# Teaching a nanobody to hold the DjlA N-terminal domain

The target is the co-chaperone DjlA N-terminal domain-containing protein from Cytophagales, possibly one domain of the full sequence.

Target sequence: MKNKEQGLACFRNIYKIAVADGYLVREEKEMLLETGQRMGVSRTQARDIMNKINHLDFIIPDEYNEQMEHLEYIIRMMMVDHEIHDREYELCYAFAKKIGRNEVILQRIIDKVSKEMSVLY

Starting nanobody, numbered sequentially along the chain: QVQLVESGGGLVQAGGSLRLSCTASGYNFITNMWAWYRQAPGKERELVAAIYRNGKTQYADSVKGRFTISRDNTKNTVSLQMDSLKPEDTAVYYCNALKLFLFIPEEQNFWGQGTQVTVSS

Structure prediction before any mutation:
Amino acid sequence: MKNKEQGLACFRNIYKIAVADGYLVREEKEMLLETGQRMGVSRTQARDIMNKINHLDFIIPDEYNEQMEHLEYIIRMMMVDHEIHDREYELCYAFAKKIGRNEVILQRIIDKVSKEMSVLY
Amino acid sequence: QVQLVESGGGLVQAGGSLRLSCTASGYNFITNMWAWYRQAPGKERELVAAIYRNGKTQYADSVKGRFTISRDNTKNTVSLQMDSLKPEDTAVYYCNALKLFLFIPEEQNFWGQGTQVTVSS
């Protein structure tokens, strides 16, 4: 993430996936706070987003490489528990379609992330 | 600095039991996954067992029914109960921990120094 506005947009997209199946437990909130900090989102800003925003639409960035970065990060969030839940998958797929990509690209990113995040392979 | 310290290795007769333990020290982080790997001389390191935050477990086929992995989040510890030990279980056993985070850079994936398990006929 190259600037604060880009980091905020990406954090909001990640948070949309994070709450797709319900509310977050404490451990997931702490992980999101740390993720936000690495994106230039302060802990205060991240808490404000998580406390105040109930209706999240994806923020689609204009630049192609940024779009692909957001897609990878939301897929990583979908996969953080080493399980893929239907609601989160549908949201990641919807984002991919909005940036002109398809299920083949989605699956390739899932395979890449699986190799990085799991000992099951 | 995160350090993983294994204990519980040793020499045991075939059919015997050992309990390995591993504790993360020197840092507070939320562990997403614990795993035990083993490596015999001249062989590649292989996964033995893994346990995830949600309690899901995975075992190598060669140890199913004989080994049980468990975790204690209050002590930040993983254990491997090894029953019905066989000479082919002889190896250095390594604990592995993965931080709860969206990326897996090298600093989020931690390894112990290993503990020797020797099973004699």

Every structure and every ranking here is a structure prediction model's opinion of the interface; nothing has been measured in a lab.

## Trial 1: F103V

We begin in CDR3, the binder's longest loop, with phenylalanine 103 becoming valine. The swap ranks lower, and the parent sequence stays as it is. In the parent sequence, F103 packs against the target's Y73. With V103, the model no longer settles on a position for this residue. A likely reason is that valine is smaller and has no aromatic ring, so it offers less surface to Y73.

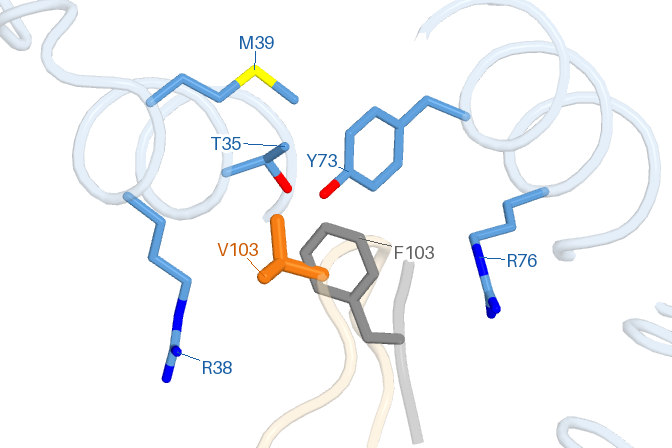
F103V, with the old binder side chain in gray, the new one in orange and the target's T35, R38, M39, Y73 and R76 in blue. These views use one predicted model apiece and draw its polar contacts as dashes; the text goes by what most predictions agree on, which may be fewer bonds.

## Trial 2: I30Y

Now CDR1, where isoleucine 30 becomes tyrosine. This one ranks far lower, so I30 stays. The original side chain packs against the target's E27, and Y30 has no reliably predicted placement at all. Tyrosine is larger and carries a polar hydroxyl, and perhaps the space beside E27 doesn't suit it. The lost contact alone is a thin explanation for so large a drop.

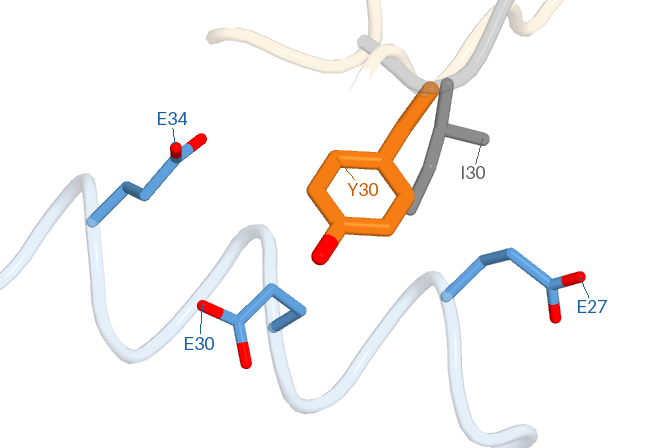
I30Y on the binder, drawn with the target's E27, E30 and E34.

## Trial 3: F101S

Back in CDR3, phenylalanine 101 becomes serine. It ranks higher, and S101 joins the parent sequence. F101 had packed against the target's E34, T35 and R38. S101 makes only slight contact, with M31, V80 and M117. Nearby, P105 gains packing on E116, while I104 loses its own packing there and N32 loses a hydrogen bond to H82.

So the predicted interface improves without a clear gain in contacts. One inference is that a large hydrophobic ring is a poor match for the charged E34 and R38, and that a small polar residue avoids the problem.

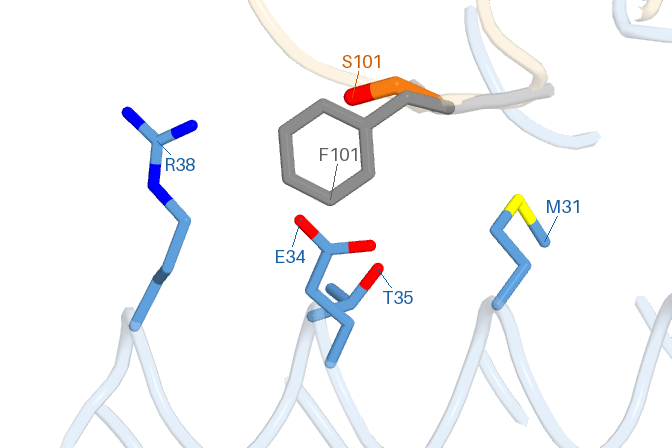
F101S on the binder, with the target's M31, E34, T35 and R38.

## Trial 4: L102F + F103G

Two neighbors in CDR3 change together: leucine 102 to phenylalanine, and phenylalanine 103 to glycine. The pair ranks far lower and is dropped. In the parent sequence, L102 packs among the target's I14, M31, R76, M77 and V80, while F103 now packs on T35, R38 and Y73. Neither replacement gets a dependable position. Glycine has no side chain to pack with, which probably hurts, but the trial can't divide the blame between the two swaps.

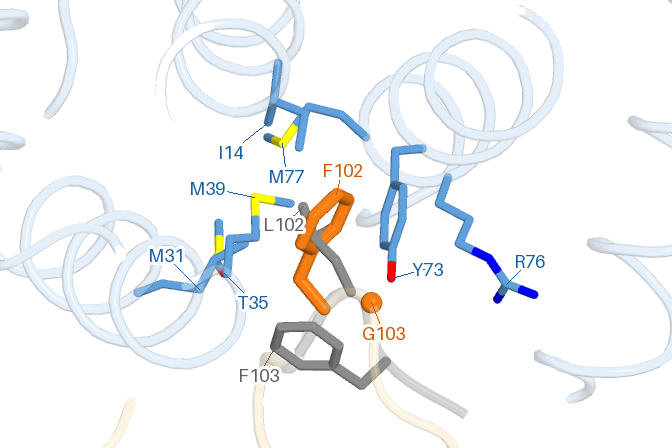
L102F and F103G on the binder, with the target's I14, M31, T35, M39, Y73, R76 and M77.

## Trial 5: Y52I + L102I

Here tyrosine 52 in CDR2 and leucine 102 in CDR3 both become isoleucine. The result is level with the parent sequence, which therefore stands. I52 still packs on the target's H82, as Y52 did. I102 keeps I14, R76, M77 and V80, trading M31 for T35. Away from the swaps, the framework residue Y37 loses its packing on V119. Isoleucine and leucine are similar in size and equally hydrophobic, which may be why the pocket around position 102 accepts either.

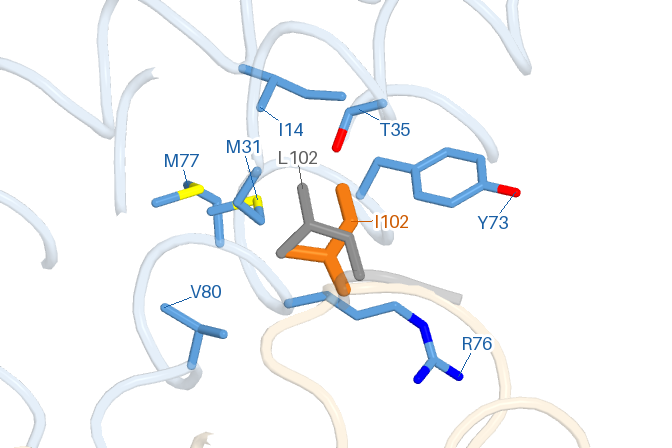
L102I on the binder, with the target's I14, M31, T35, Y73, R76, M77 and V80.

## Trial 6: R53K + L100I

Arginine 53 in CDR2 becomes lysine, and leucine 100 in CDR3 becomes isoleucine. Together they rank far lower, and neither is kept. R53 forms salt bridges with three acidic target residues, E27, E28 and D81. L100 packs on E27 and M31. Both new residues lose any confident placement. Each swap looks conservative, since charge and hydrophobicity are preserved, so the contacts don't tell us which one does the damage.

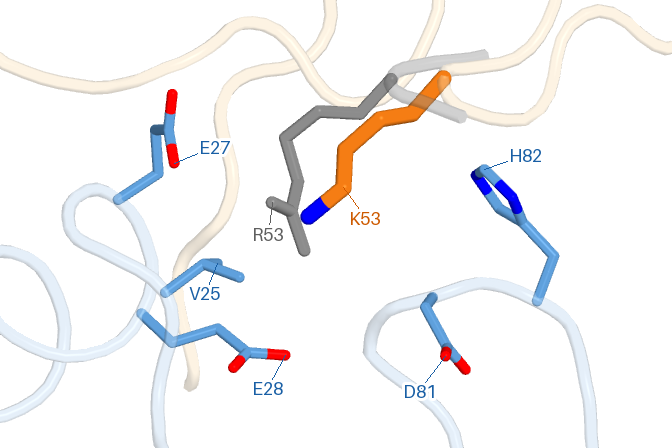
R53K on the binder, with the target's V25, E27, E28, D81 and H82.

## Trial 7: R53K + P105M

Lysine is at position 53 once more, this time with proline 105 in CDR3 changed to methionine. The combination falls far below the parent sequence, which carries on unchanged. K53 only grazes the target's E28, and the three salt bridges of R53 are gone. M105 packs on M117 where P105 packed on E116. N54 gains a hydrogen bond to the backbone of D81, but Y37 loses V119 and E107 loses its salt bridge with R38.

Lysine keeps the positive charge, yet in this model it doesn't recover arginine's pairings. With P105M alongside, that remains a suspicion about the cause, not a finding.

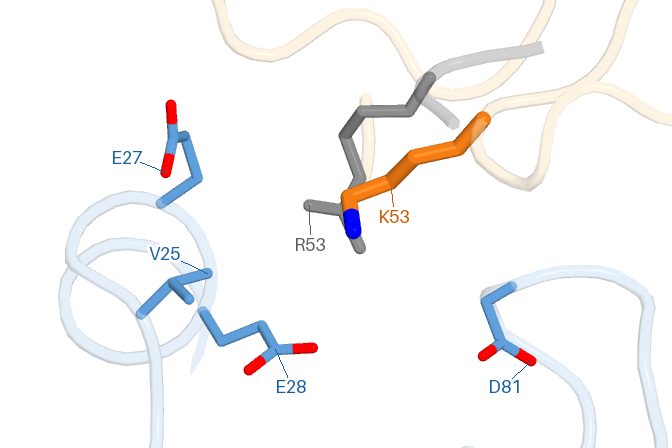
R53K on the binder, with the target's V25, E27, E28 and D81.

## Trial 8: R53S

Position 53 changes alone here, from arginine to serine. It ranks far lower, and R53 remains. The salt bridges to the target's E27, E28 and D81 vanish, leaving S53 with a faint touch on D81. N32 picks up both packing and a hydrogen bond with H82, but that doesn't rescue the ranking. Serine is short and uncharged, so it can't replace arginine's attraction to an acidic patch. Because nothing else was swapped, this large predicted loss belongs to position 53.

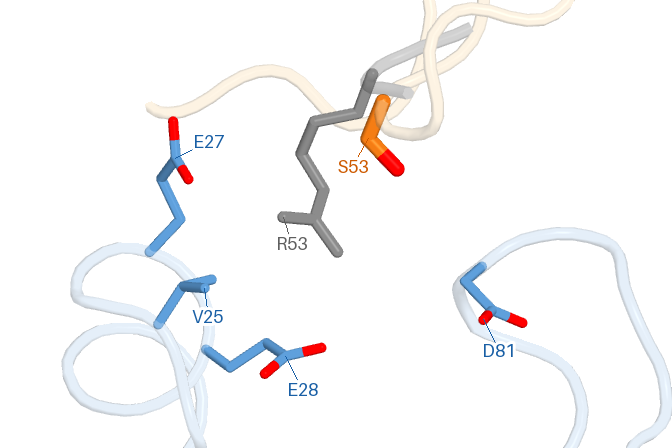
R53S on the binder, with the target's V25, E27, E28 and D81.

## Trial 9: R53N + Q58V

Two CDR2 positions move: arginine 53 to asparagine, and glutamine 58 to valine. The design ranks far lower and is set aside. N53 is left with a marginal contact to the target's E27 in place of three salt bridges. Q58 had only a light contact with L120, and V58 has no lasting one. L102 gains packing on Y73. Asparagine is polar but neutral, so the missing charge is the likelier problem, though Q58V can't be cleared.

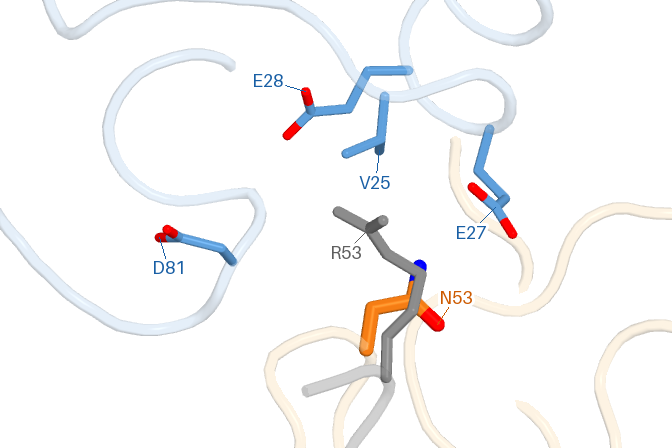
R53N on the binder, with the target's V25, E27, E28 and D81.

## Trial 10: S101P

The serine at position 101 becomes proline. The swap ranks far lower, and S101 keeps its place. S101 itself has only slight contacts with the target's M31, V80 and M117, so there is little direct contact to lose. P101 nonetheless ends up without a trustworthy position. Proline restricts the backbone, and that may disturb the way CDR3 presents its neighbors.

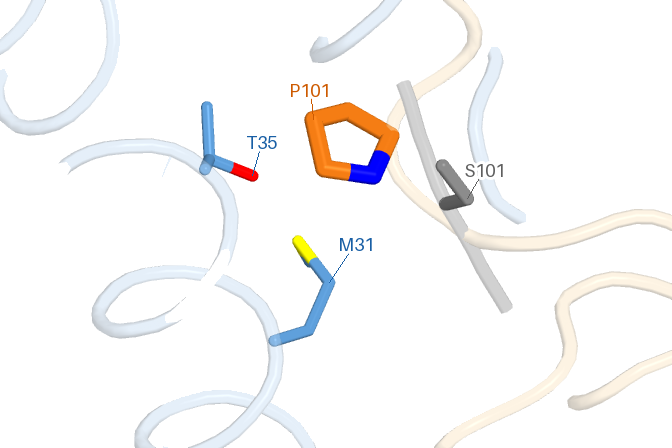
S101P on the binder, with the target's M31 and T35.

## Trial 11: K99R

At the start of the CDR3 contact region, lysine 99 becomes arginine. There is no real change in rank, and the parent sequence keeps K99. Both residues form a salt bridge with the target's E34. The simplest reading is that either positive charge serves here.

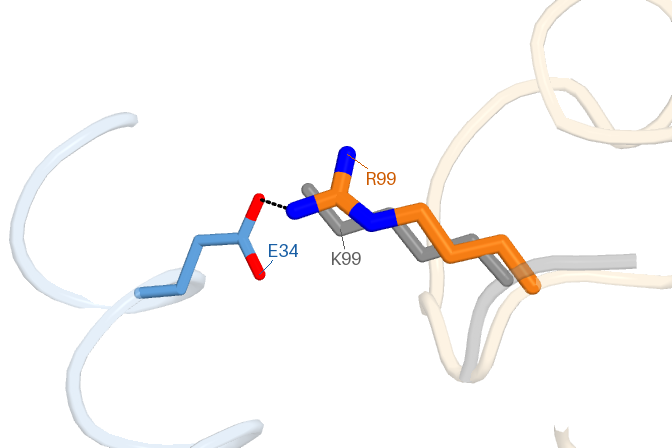
K99R on the binder, with the target's E34.

## Trial 12: S101W

Serine 101 is swapped for tryptophan, the largest side chain available. It ranks far lower, and serine stays. W101 does gain a contact, packing on the target's E34, while R53 loses its salt bridge with D81. More contact at position 101 is evidently not what the model rewards. Like F101 before it, W101 puts a big aromatic group beside a charged residue, which may be a poor trade.

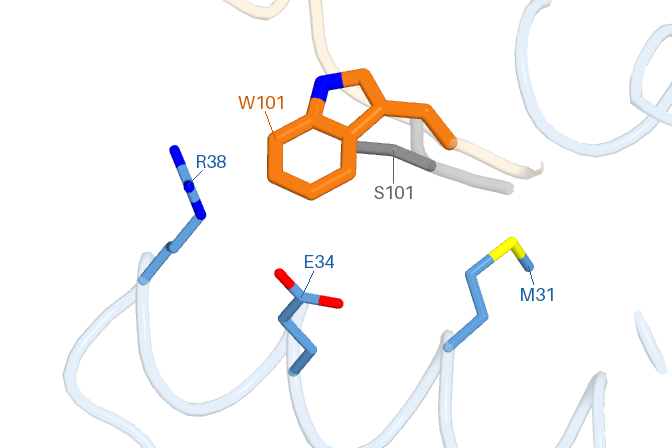
S101W on the binder, with the target's M31, E34 and R38.

## Trial 13: R53N + L100I

Asparagine goes in at position 53 and isoleucine at position 100. The pair ranks far lower, leaving the parent sequence in force. R53's salt bridges with the target's E27, E28 and D81, and L100's packing on E27 and M31, are replaced by two residues the model can't place securely. Losing the positive charge probably contributes, but the share owed to L100I is unknown.

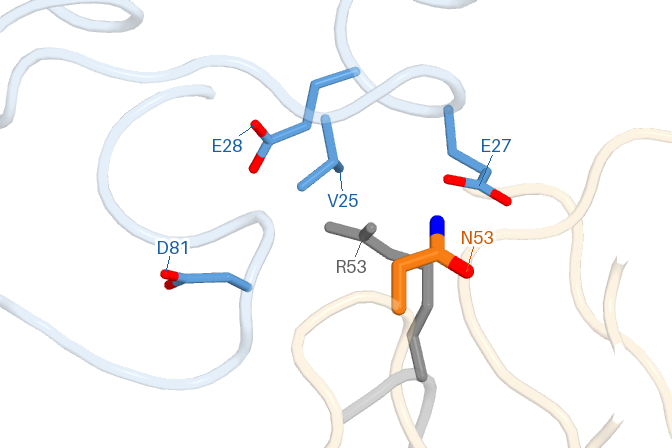
R53N on the binder, with the target's V25, E27, E28 and D81.

## Trial 14: R53N + F103W

This time R53N comes with phenylalanine 103 changed to tryptophan. Again the ranking is far lower, and both original residues remain. Neither N53 nor W103 has a clear predicted position, so the acidic patch and the T35, R38 and Y73 surface of the target both lose their partners. Tryptophan is aromatic, like phenylalanine, but bulkier. Whether it could work at 103 by itself can't be judged here.

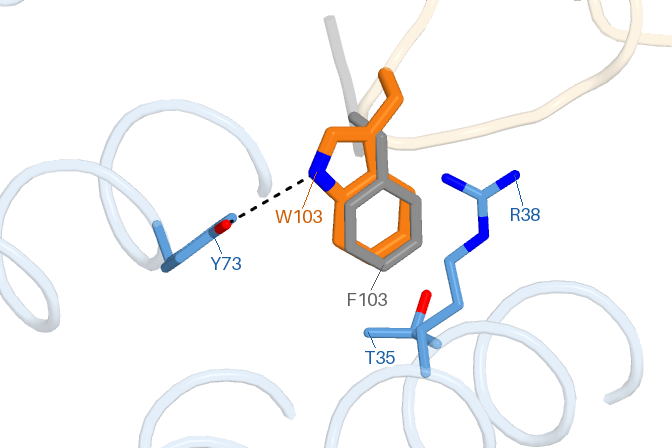
F103W on the binder, with the target's T35, R38 and Y73.

## Trial 15: M33A + Y52N

Methionine 33 in CDR1 becomes alanine, and tyrosine 52 in CDR2 becomes asparagine. The pair ranks higher, and both swaps enter the parent sequence. M33 had no steady contact with the target; A33 packs on H82. Y52 had packed on H82, whereas the side chain of N52 forms a hydrogen bond to the backbone of D81. Y37 also gains a hydrogen bond to S118.

There is a cost: R53 loses its salt bridges with E27 and D81, keeping the one with E28. A small residue at 33 and a polar one at 52 seem to suit this edge together, but their separate contributions are unresolved.

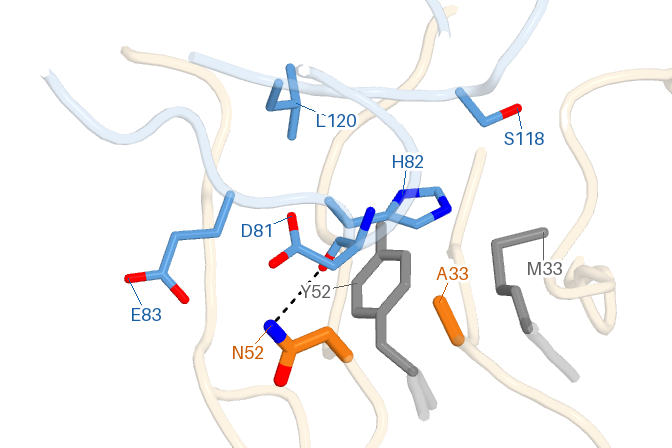
Y52N and M33A on the binder, with the target's D81, H82, E83, S118 and L120.

## Trial 16: F103V

Valine is tried at position 103 in the new parent sequence. It ranks far lower, so F103 stays. The phenylalanine packs on the target's T35, R38 and Y73, and V103 has no firm position there. As in the first trial, the smaller, non-aromatic side chain probably covers too little of this surface.

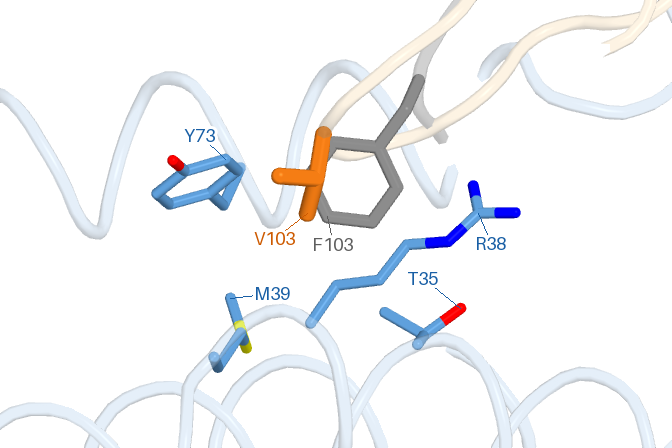
F103V on the binder, with the target's T35, R38, M39 and Y73.

## Trial 17: S101Y + F103W

Two CDR3 positions receive larger aromatic residues: tyrosine at 101 and tryptophan at 103. The double swap ranks far lower and goes no further. S101's light contacts with the target's M31, V80 and M117, and F103's packing on T35, R38 and Y73, give way to side chains without a confident location. Added bulk may crowd the loop, but the two effects can't be separated.

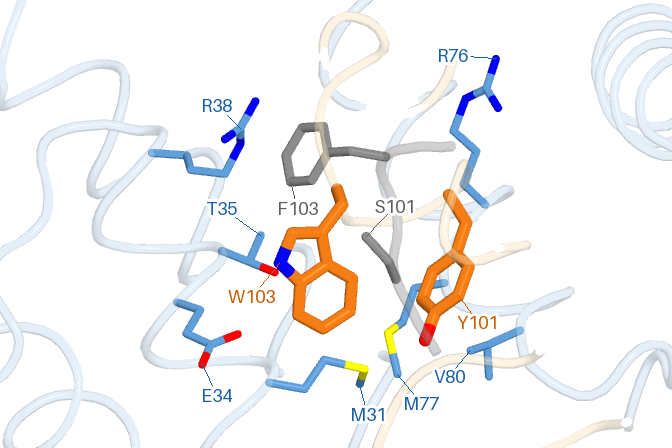
F103W and S101Y on the binder, with the target's M31, E34, T35, R38, R76, M77 and V80.

## Trial 18: L100I + F103E

Leucine 100 becomes isoleucine and phenylalanine 103 becomes glutamate. The pair ranks far lower, and the parent sequence holds. L100 packs on the target's E27, E28, M31 and V80, and F103 on T35, R38 and Y73; neither replacement is placed convincingly. Glutamate could in principle attract R38, but it gives up the hydrophobic ring, which may matter more. L100I leaves that uncertain.

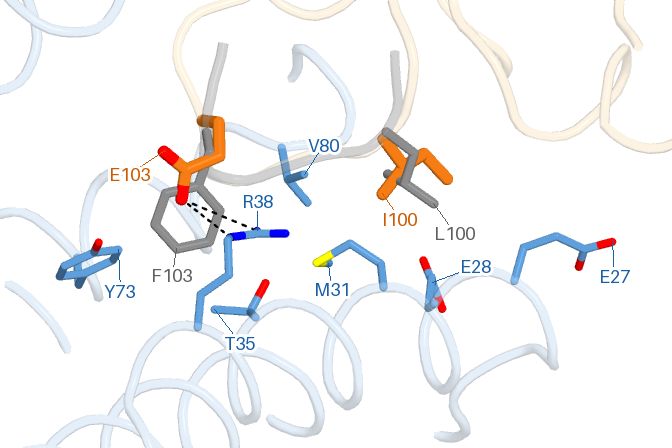
L100I and F103E on the binder, with the target's E27, E28, M31, T35, R38, Y73 and V80.

## The best design

The overall best is the parent sequence from trial 15, carrying F101S + M33A + Y52N. It ranks far higher than the starting design, though the model is only moderately confident in its interface.

Final nanobody: QVQLVESGGGLVQAGGSLRLSCTASGYNFITNAWAWYRQAPGKERELVAAINRNGKTQYADSVKGRFTISRDNTKNTVSLQMDSLKPEDTAVYYCNALKLSLFIPEEQNFWGQGTQVTVSS

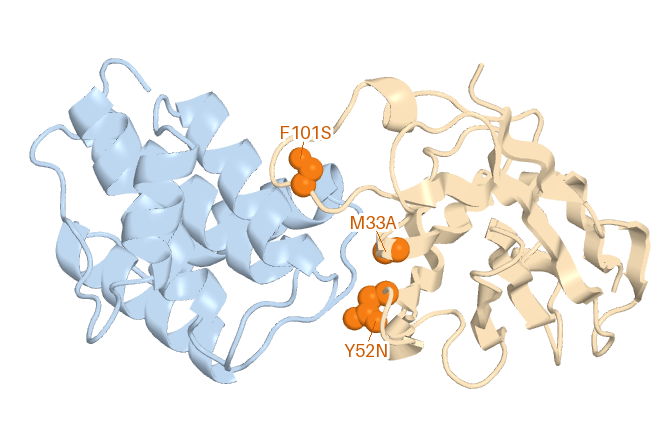
The whole final complex, with the target in pale blue, the binder in pale orange and the side chains that differ from the start as orange spheres.

## What this target wants from a binder

The predictions favor a hydrophobic CDR3 core. Position 102 wants a medium-sized aliphatic side chain among the target's I14, M31, R76, M77 and V80; leucine works, and isoleucine held level alongside Y52I. Position 103 favors phenylalanine against T35, R38 and Y73. Valine fails there alone, while glycine, tryptophan and glutamate fail only in company. Leucine is the safe choice at 100, but isoleucine was never tested by itself.

Between these contacts, keep position 101 small and flexible. Serine outranks phenylalanine, tryptophan and proline, so filling space there is a poor goal.

Facing the acidic patch of E27, E28 and D81, position 53 wants arginine. Serine alone costs a great deal, and lysine and asparagine do badly in every pairing tried. Position 99 is more forgiving, accepting lysine or arginine opposite E34.

Along the edge near D81 and H82, alanine at 33 and asparagine at 52 are favored as a pair. Isoleucine at 30 should stay, at least in preference to tyrosine. Above all, avoid giving up the charge at 53 or the aromatic ring at 103, and don't assume that a larger side chain means a better predicted interface.